# Designing a minibinder against the flagellar chaperone FliS

The starting design is a 64-residue minibinder with three helices, modelled against FliS, a bacterial flagellar secretion chaperone. All structures and outcomes described here are computed, and none has been tested in the laboratory.

Target sequence: MNPRLSDTQSRAQRAYQESRIRGADPQELLAILYEGLLQSVRDGQHALREQRWEDAQLALSKARRIVTYLSNSLREEGGEITKQLRPLYAFCFENIGRASLEQAPGLLDGVIKVVGELSGAWAAIARDGQPSPAHAPDTHSP

Starting binder sequence: SKYEELSKKAAEGDEDGIKEFEEYIDSMVRNVVKQILKARKKNKGNKKALLAFPFKVYPPSALQ

Computed backbone of the complex, before any changes:
Amino acid sequence: MNPRLSDTQSRAQRAYQESRIRGADPQELLAILYEGLLQSVRDGQHALREQRWEDAQLALSKARRIVTYLSNSLREEGGEITKQLRPLYAFCFENIGRASLEQAPGLLDGVIKVVGELSGAWAAIARDGQPSPAHAPDTHSP
Amino acid sequence: SKYEELSKKAAEGDEDGIKEFEEYIDSMVRNVVKQILKARKKNKGNKKALLAFPFKVYPPSALQ
């Protein structure tokens, strides 16, 4: 997203991300993955609407790889939450693939909703180790 | 499974089947979110046991 400066800046950004991943606890890593997934799906949807087919294919392919990773990482003994996540991941995987194949960005609306809600839940857990700014005034509610 | 049953009905193009599948997905995500947040309250201070963390998380190649 910022390749115009220099290779040194790009390397610094990669090193920063690797440091975040190394230092993150499991909930933080999960939140990072979900944010990446959400961004990839949104980028793909936007590209589809603008008929930028190659950009859409790249973004949605990345999104499906993240969904596949999440689905394959579920433990069989992970309890009720794990069992309910499995069909949600199947839904995401199928609709991301169909949106790309059929060039149908509307199929991604449900994916964005599911991923966004899960991302919000994981982000809330990742912040639990510190006081939440729950009293911060925020009027962005539509 | 119930997911596969409803997904198959939705794939057949039946209007009621599509609506039922969408509601199932919506209900599932709401329930999962509620359970995640509830587990957070019950296991405050013990992050590792908070969710019986269901994943191995490797640094994704896509971040490189």

The binder's second helix lies along a largely nonpolar surface that includes target Leu88, Val114, Leu118 and Ile125, with salt bridges to Lys113 and Asp128. Its first helix sets Tyr3 against target Phe91, while its third helix and tail reach target Leu30, Tyr69 and Arg75. Each mutant is made from, and compared with, the best design so far, called the incumbent.

## The helices and their contacts

Val33Tyr is predicted to weaken binding. In the incumbent, this helix 2 valine packs against target Glu117 and Ala121, whereas the mutant cannot be placed with confidence. A large aromatic ring probably does not fit so close to the target helix.

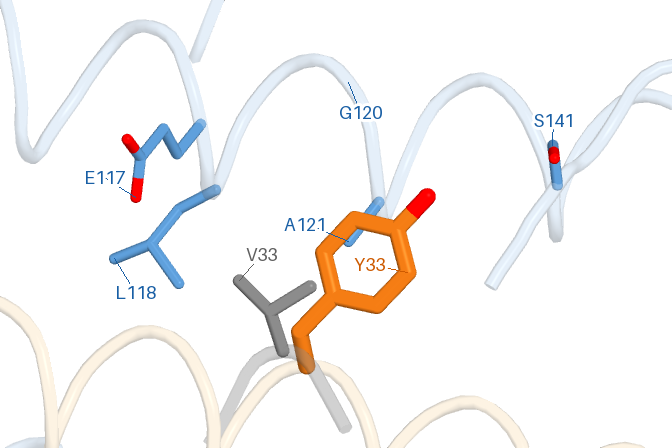
Val33Tyr near target Glu117, Leu118 and Ala121, with the old side chain in gray, the new one in orange and target residues in blue. These views use one predicted model apiece and draw its polar contacts as dashes; some don't hold up in repeat predictions, and the text doesn't count them.

Leu50Val leaves predicted binding about the same. The helix 3 leucine touches target Ile125, and the shorter valine makes no consistent contact, so this interaction appears dispensable. The starting design remains the incumbent.

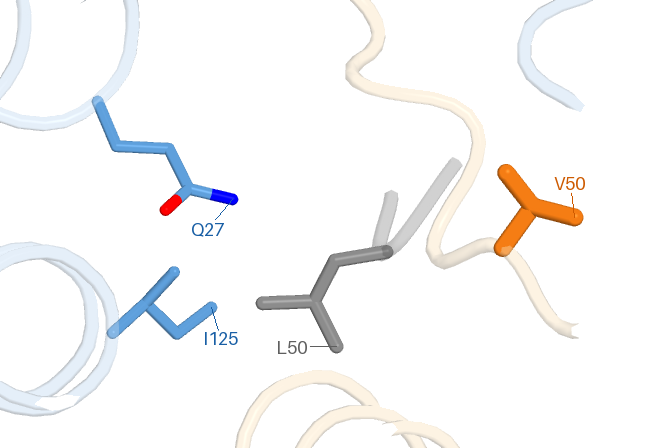
Leu50Val with target Gln27 and Ile125.

The double mutant Asp26Gln and Ala62Lys ranks level with the incumbent. Gln26 still lies against target Lys113 but gives up the salt bridge, while Lys62, in the tail, grazes target Tyr69. Exposed ion pairs compete with water, which may explain why losing this one goes unnoticed.

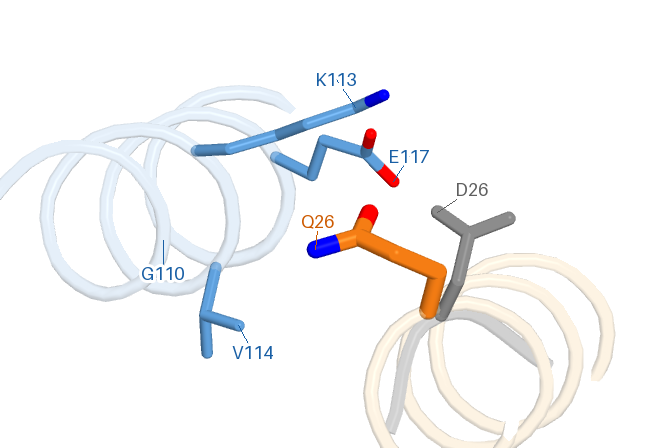
Asp26Gln with target Lys113, Val114 and Glu117.

Tyr3Phe with Gln64Ser also makes little difference to the ranking. Phenylalanine keeps the packing on target Pro87, Ala90 and Phe91 but loses the hydrogen bonds to Glu94 and the Phe91 backbone. Ser64 drops a marginal contact with target Glu18. The tyrosine's hydroxyl seems to be optional.

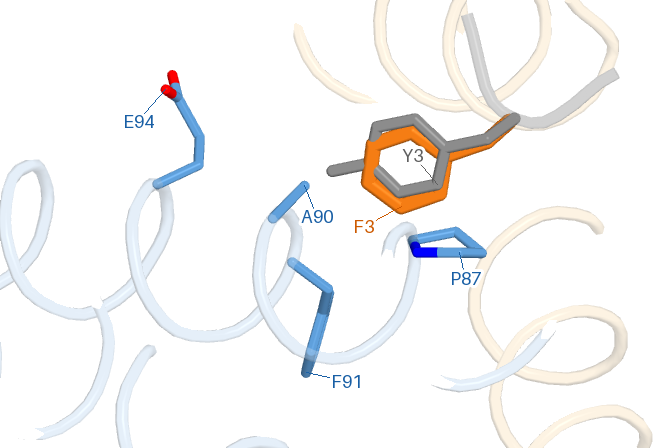
Tyr3Phe with target Pro87, Ala90, Phe91 and Glu94.

The mutant carrying Ile25Tyr and Val29Leu is expected to be a weaker binder. In the incumbent, Ile25 rests on target Phe91 and Val29 on Leu88, Val114 and Leu118. Enlarging both, a turn apart on helix 2, leaves no reliable pose. Crowding is plausible, but this mutant cannot show which mutation is responsible.

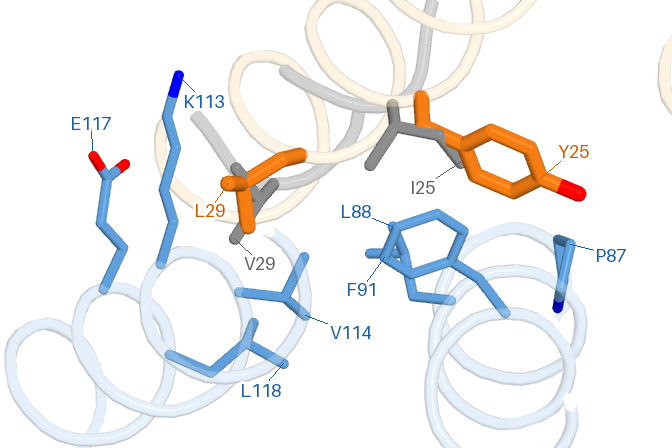
Ile25Tyr and Val29Leu with target Leu88, Phe91, Val114 and Leu118.

With Leu50Met and Phe53Tyr, the modelled interface is neither better nor worse. Met50 keeps the contact with target Ile125 and adds a backbone hydrogen bond to Gln27. Tyr53 packs on target Ile81, giving up Leu30 and a backbone hydrogen bond to Arg75. Helix 3 seems able to trade one set of contacts for another.

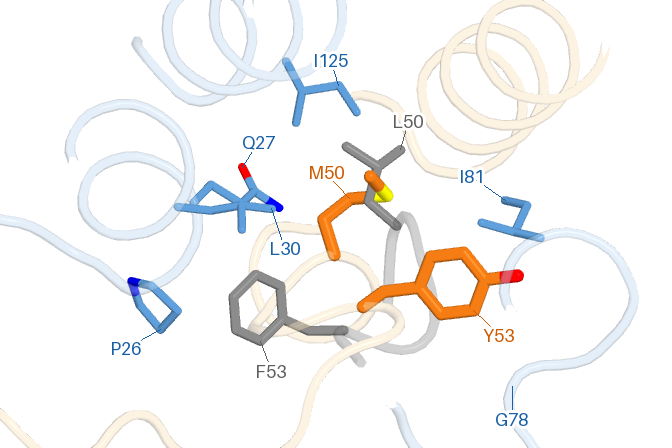
Leu50Met and Phe53Tyr with target Gln27, Leu30, Ile81 and Ile125.

Tyr3Val with Lys56Glu ranks about the same as the incumbent. Val3 forms no hydrogen bonds but packs on target Pro87, Leu88 and Phe91. Glu56, in helix 3, lies against target Arg75 and bonds backbone to backbone with Ser73, both barely reached by the lysine. The pose shifts, and binder Val29 loses target Leu88 and Val114, so gains and losses may cancel.

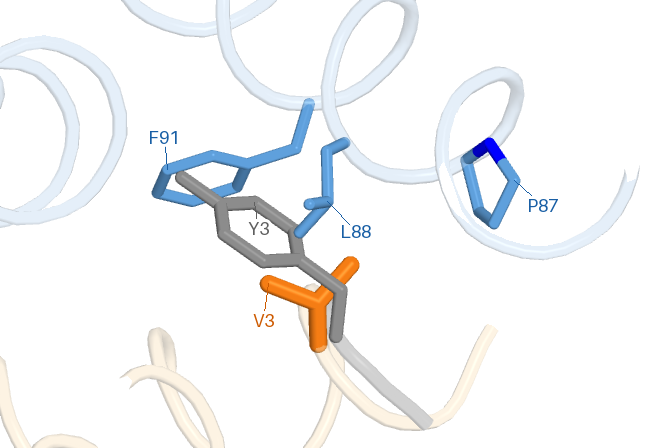
Tyr3Val with target Pro87, Leu88 and Phe91, the old binder overlaid on the new pose.

Predicted binding is weaker for Gln35Pro with Leu50Phe. The original residues touch target Ile81 and Ile125, respectively, and the mutant has no dependable pose. Proline lacks the amide hydrogen needed within a helix and may distort helix 2, although the bulkier Phe50 could also contribute.

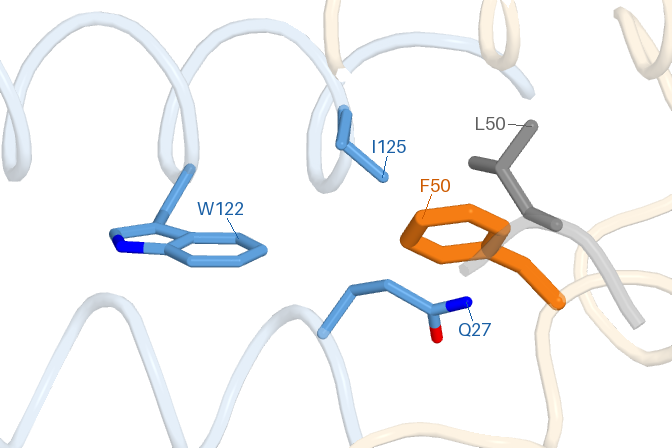
Leu50Phe with target Gln27, Trp122 and Ile125.

Val29Pro with Ala49Gly ranks far lower, and its placement is uncertain. Val29 sits among target Leu88, Val114 and Leu118, while Ala49 has no steady contact. Both replacements tend to destabilize helices, and the proline probably disrupts the very segment that presents the nonpolar face.

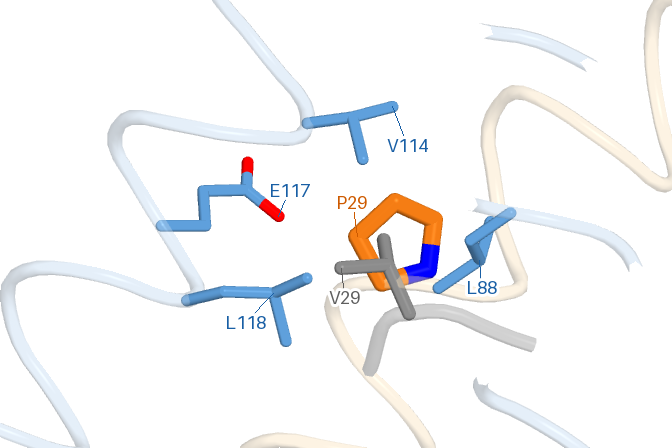
Val29Pro with target Leu88, Val114, Glu117 and Leu118.

Tyr3Glu with Asp26Val is predicted to weaken binding, again without a trustworthy pose. Valine cannot form the salt bridge to target Lys113, but neither could the glutamine tolerated earlier. Suspicion therefore falls on Glu3, which would bring a negative charge to target Phe91 and Glu94, though the mutations are not separated.

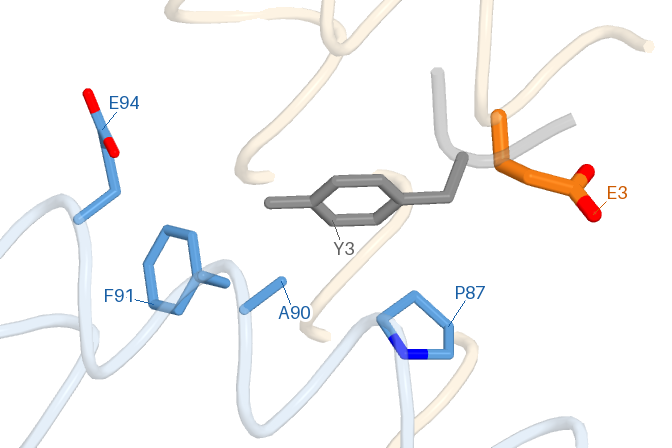
Tyr3Glu with target Pro87, Ala90, Phe91 and Glu94.

Met28Gln has no clear effect on predicted binding. Methionine packs on target Gln84, Pro87 and Leu88, whereas glutamine only brushes Gln84 and Leu88; elsewhere, binder Leu50 gains a backbone hydrogen bond to target Gln27. This helix 2 position apparently accepts a polar residue. The incumbent is still the starting design.

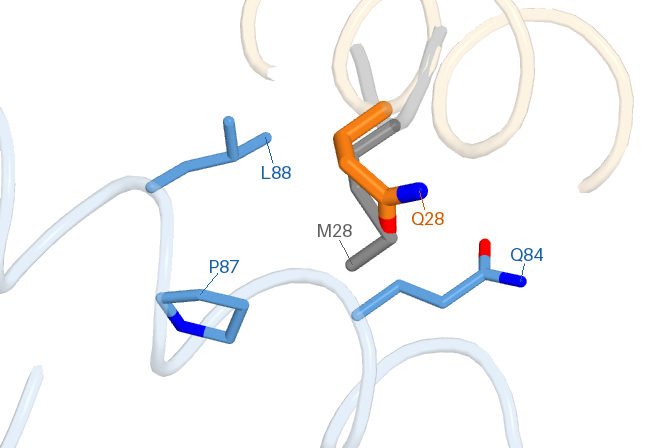
Met28Gln with target Gln84, Pro87 and Leu88.

## The tail and the nonpolar surfaces

With Lys56Ala and Tyr58Phe, predicted binding is much stronger. Tyr58, just past helix 3, touched target Tyr69, but Phe58 packs on Leu30, Leu70, Ser73 and Leu74, a patch that binder Phe55 occupied in the starting design. Ala56, like the lysine, makes only glancing contacts.

The pose shifts: binder Pro54 and Phe55 gain target Gln27 and Pro26, while binder Phe53 and Pro54 lose their backbone hydrogen bonds to target Arg75. A ring without a hydroxyl is easier to bury among leucines, which may favor this arrangement, but neither mutation is tested alone. Both enter the new incumbent.

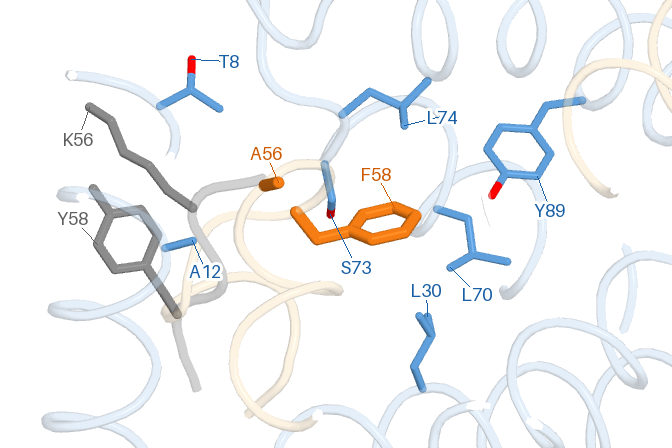
Lys56Ala and Tyr58Phe with target Leu30, Leu70, Ser73 and Leu74, the old binder overlaid on the new pose.

Tyr3Val with Asn31Gln ranks far below this incumbent and yields no convincing pose. Tyr3 supplies packing and hydrogen bonds around target Phe91, while Asn31 hardly reaches target Gln84. Losing the ring is the more obvious suspect, yet Val3 was tolerated earlier with a different partner mutation and pose. Its effect may depend on context, and Gln31 cannot be excluded.

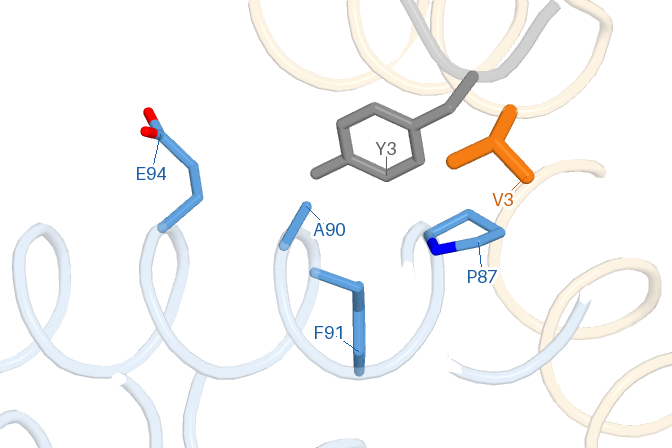
Tyr3Val with target Pro87, Ala90, Phe91 and Glu94.

Val29Leu with Val57Ile is predicted to strengthen binding. Leu29 retains target Leu88, Val114, Glu117 and Leu118 and also reaches Lys113. Ile57, in helix 3, preserves the valine's packing on target Ile81 and Trp122 and its backbone hydrogen bond with Arg75. One extra carbon at each site may fill the interface more snugly. Both mutations are carried forward, and the earlier setback with Leu29 now looks more likely to reflect Tyr25 or the older pose.

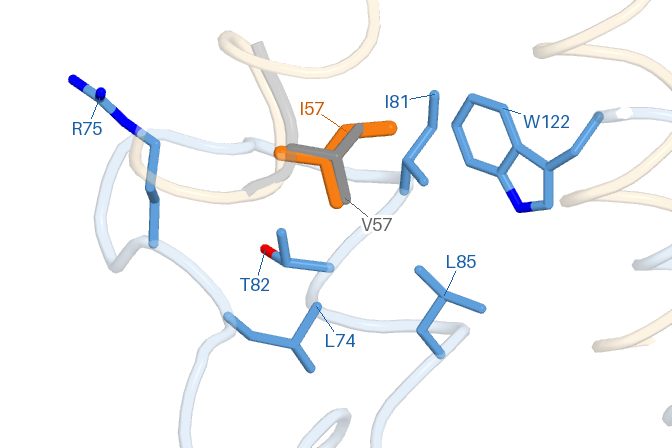
Val57Ile with target Arg75, Ile81, Leu85 and Trp122.

## The region around target Ile125 and Leu30

The modelled interface deteriorates with Arg40His. Near the end of helix 2, arginine packs along target Ala124, Ile125 and Asp128 and forms a salt bridge with Asp128, despite the nearby positive charge of Arg127. Histidine keeps only Ile125, and binder Ile36 loses target Ala121. Reduced packing, the missing salt bridge or both could be responsible.

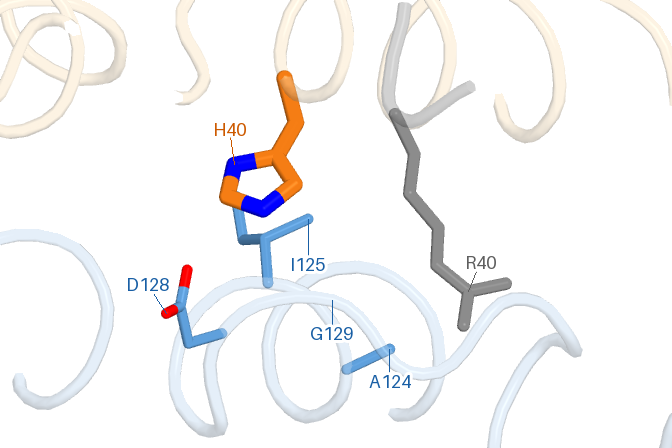
Arg40His with target Ala124, Ile125 and Asp128.

Pro54Leu is expected to give a stronger binder. Proline touches target Gln27 and Trp122; leucine keeps both and extends to Pro26 and Leu30. Binder Lys47 also regains a salt bridge with target Asp25. Leucine offers more nonpolar surface and suits helix 3 better than proline, and either property may help. This single mutation joins the incumbent.

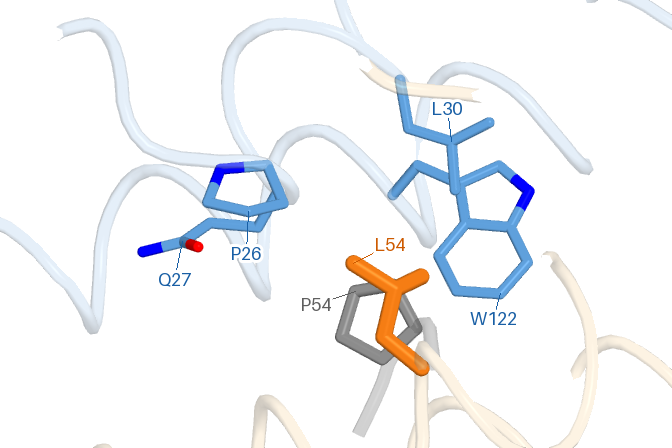
Pro54Leu with target Pro26, Gln27, Leu30 and Trp122.

Leu29Val with Phe58Leu ranks lower. Val29 no longer reaches target Lys113. Leu58 keeps target Leu30 but exchanges Leu70, Ser73 and Leu74 for Leu33 and Tyr69, and the backbone hydrogen bond with target Arg75 passes from binder Ile57 to Ala56. The larger side chains appear to fit better, though the cost cannot be divided between the sites.

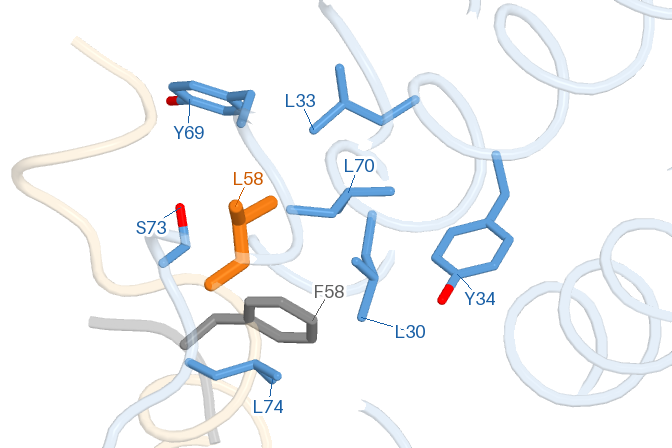
Phe58Leu with target Leu30, Leu33, Tyr69, Leu70 and Leu74.

Arg40Glu leaves predicted binding essentially unchanged. Glutamate still packs on target Ala124, Ile125 and Asp128, although like charges now meet where the salt bridge was. Binder Gly45 and Leu50 also gain contacts with target Asp128, which may compensate. Taken with the histidine result, this suggests that packing by a flexible side chain matters more here than charge. Arg40 stays in the incumbent.

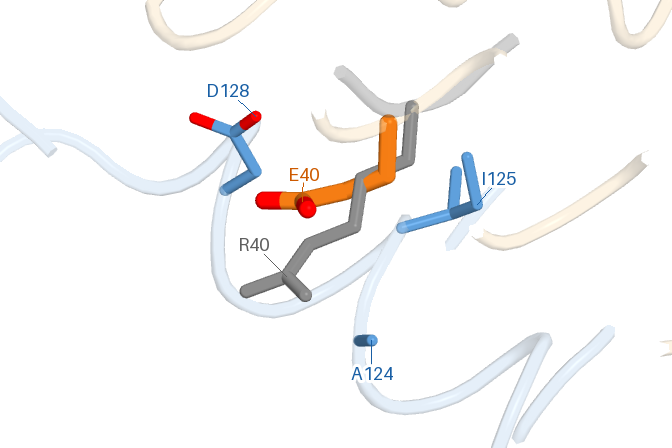
Arg40Glu with target Ala124, Ile125 and Asp128.

Leu37Glu ranks alongside the incumbent and is not adopted. The helix 2 leucine packs on target Ala121, while glutamate only skims Ala121 and Ala124. The position probably lies at the rim, where a charge can stay in water.

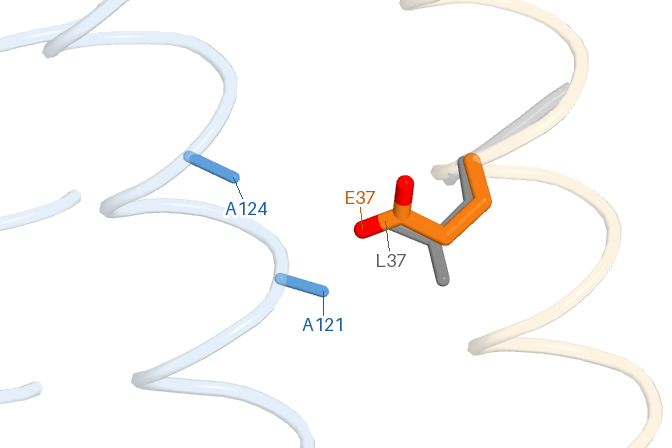
Leu37Glu with target Ala121 and Ala124.

## The assembled interface

The best design carries Val29Leu, Pro54Leu, Lys56Ala, Val57Ile and Tyr58Phe. It ranks far higher than the starting design, and its interface is predicted with confidence.

Final binder sequence: SKYEELSKKAAEGDEDGIKEFEEYIDSMLRNVVKQILKARKKNKGNKKALLAFLFAIFPPSALQ

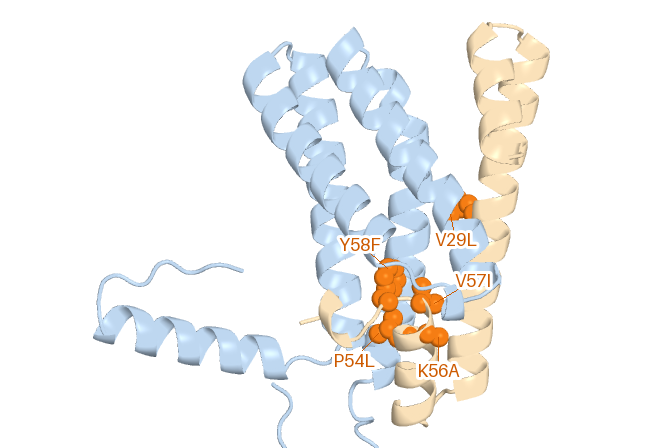
The final complex, with the target in pale blue, the binder in pale orange and side chains that differ from the start as orange spheres.

The predictions favor close nonpolar packing on FliS. On helix 2, binder Leu29, Val32 and Ile36 cover the surface running from target Leu88 and Val114 through Leu118 to Trp122 and Ile125. Further along the binder, the favored residues are leucine at 54 against target Pro26, Leu30 and Trp122, isoleucine at 57 against Ile81, and phenylalanine at 58 against Leu30, Leu70 and Leu74, accompanied by alanine at 56. Of the retained mutations, only Pro54Leu shows its benefit in isolation.

An aromatic ring at binder position 3 is the safest partner for target Phe91, and position 40 seems to need a flexible side chain that lies along target Ala124 to Asp128. The salt bridges from positions 26 and 40 appear replaceable, and positions 28 and 37 tolerate polar residues.

The predictions argue against tyrosine at binder position 33 and histidine at 40. With less certainty, because the evidence comes from double mutants, they also disfavor proline within helix 2, tyrosine at 25, a negative charge at 3, and shrinking the side chains at 29 and 58.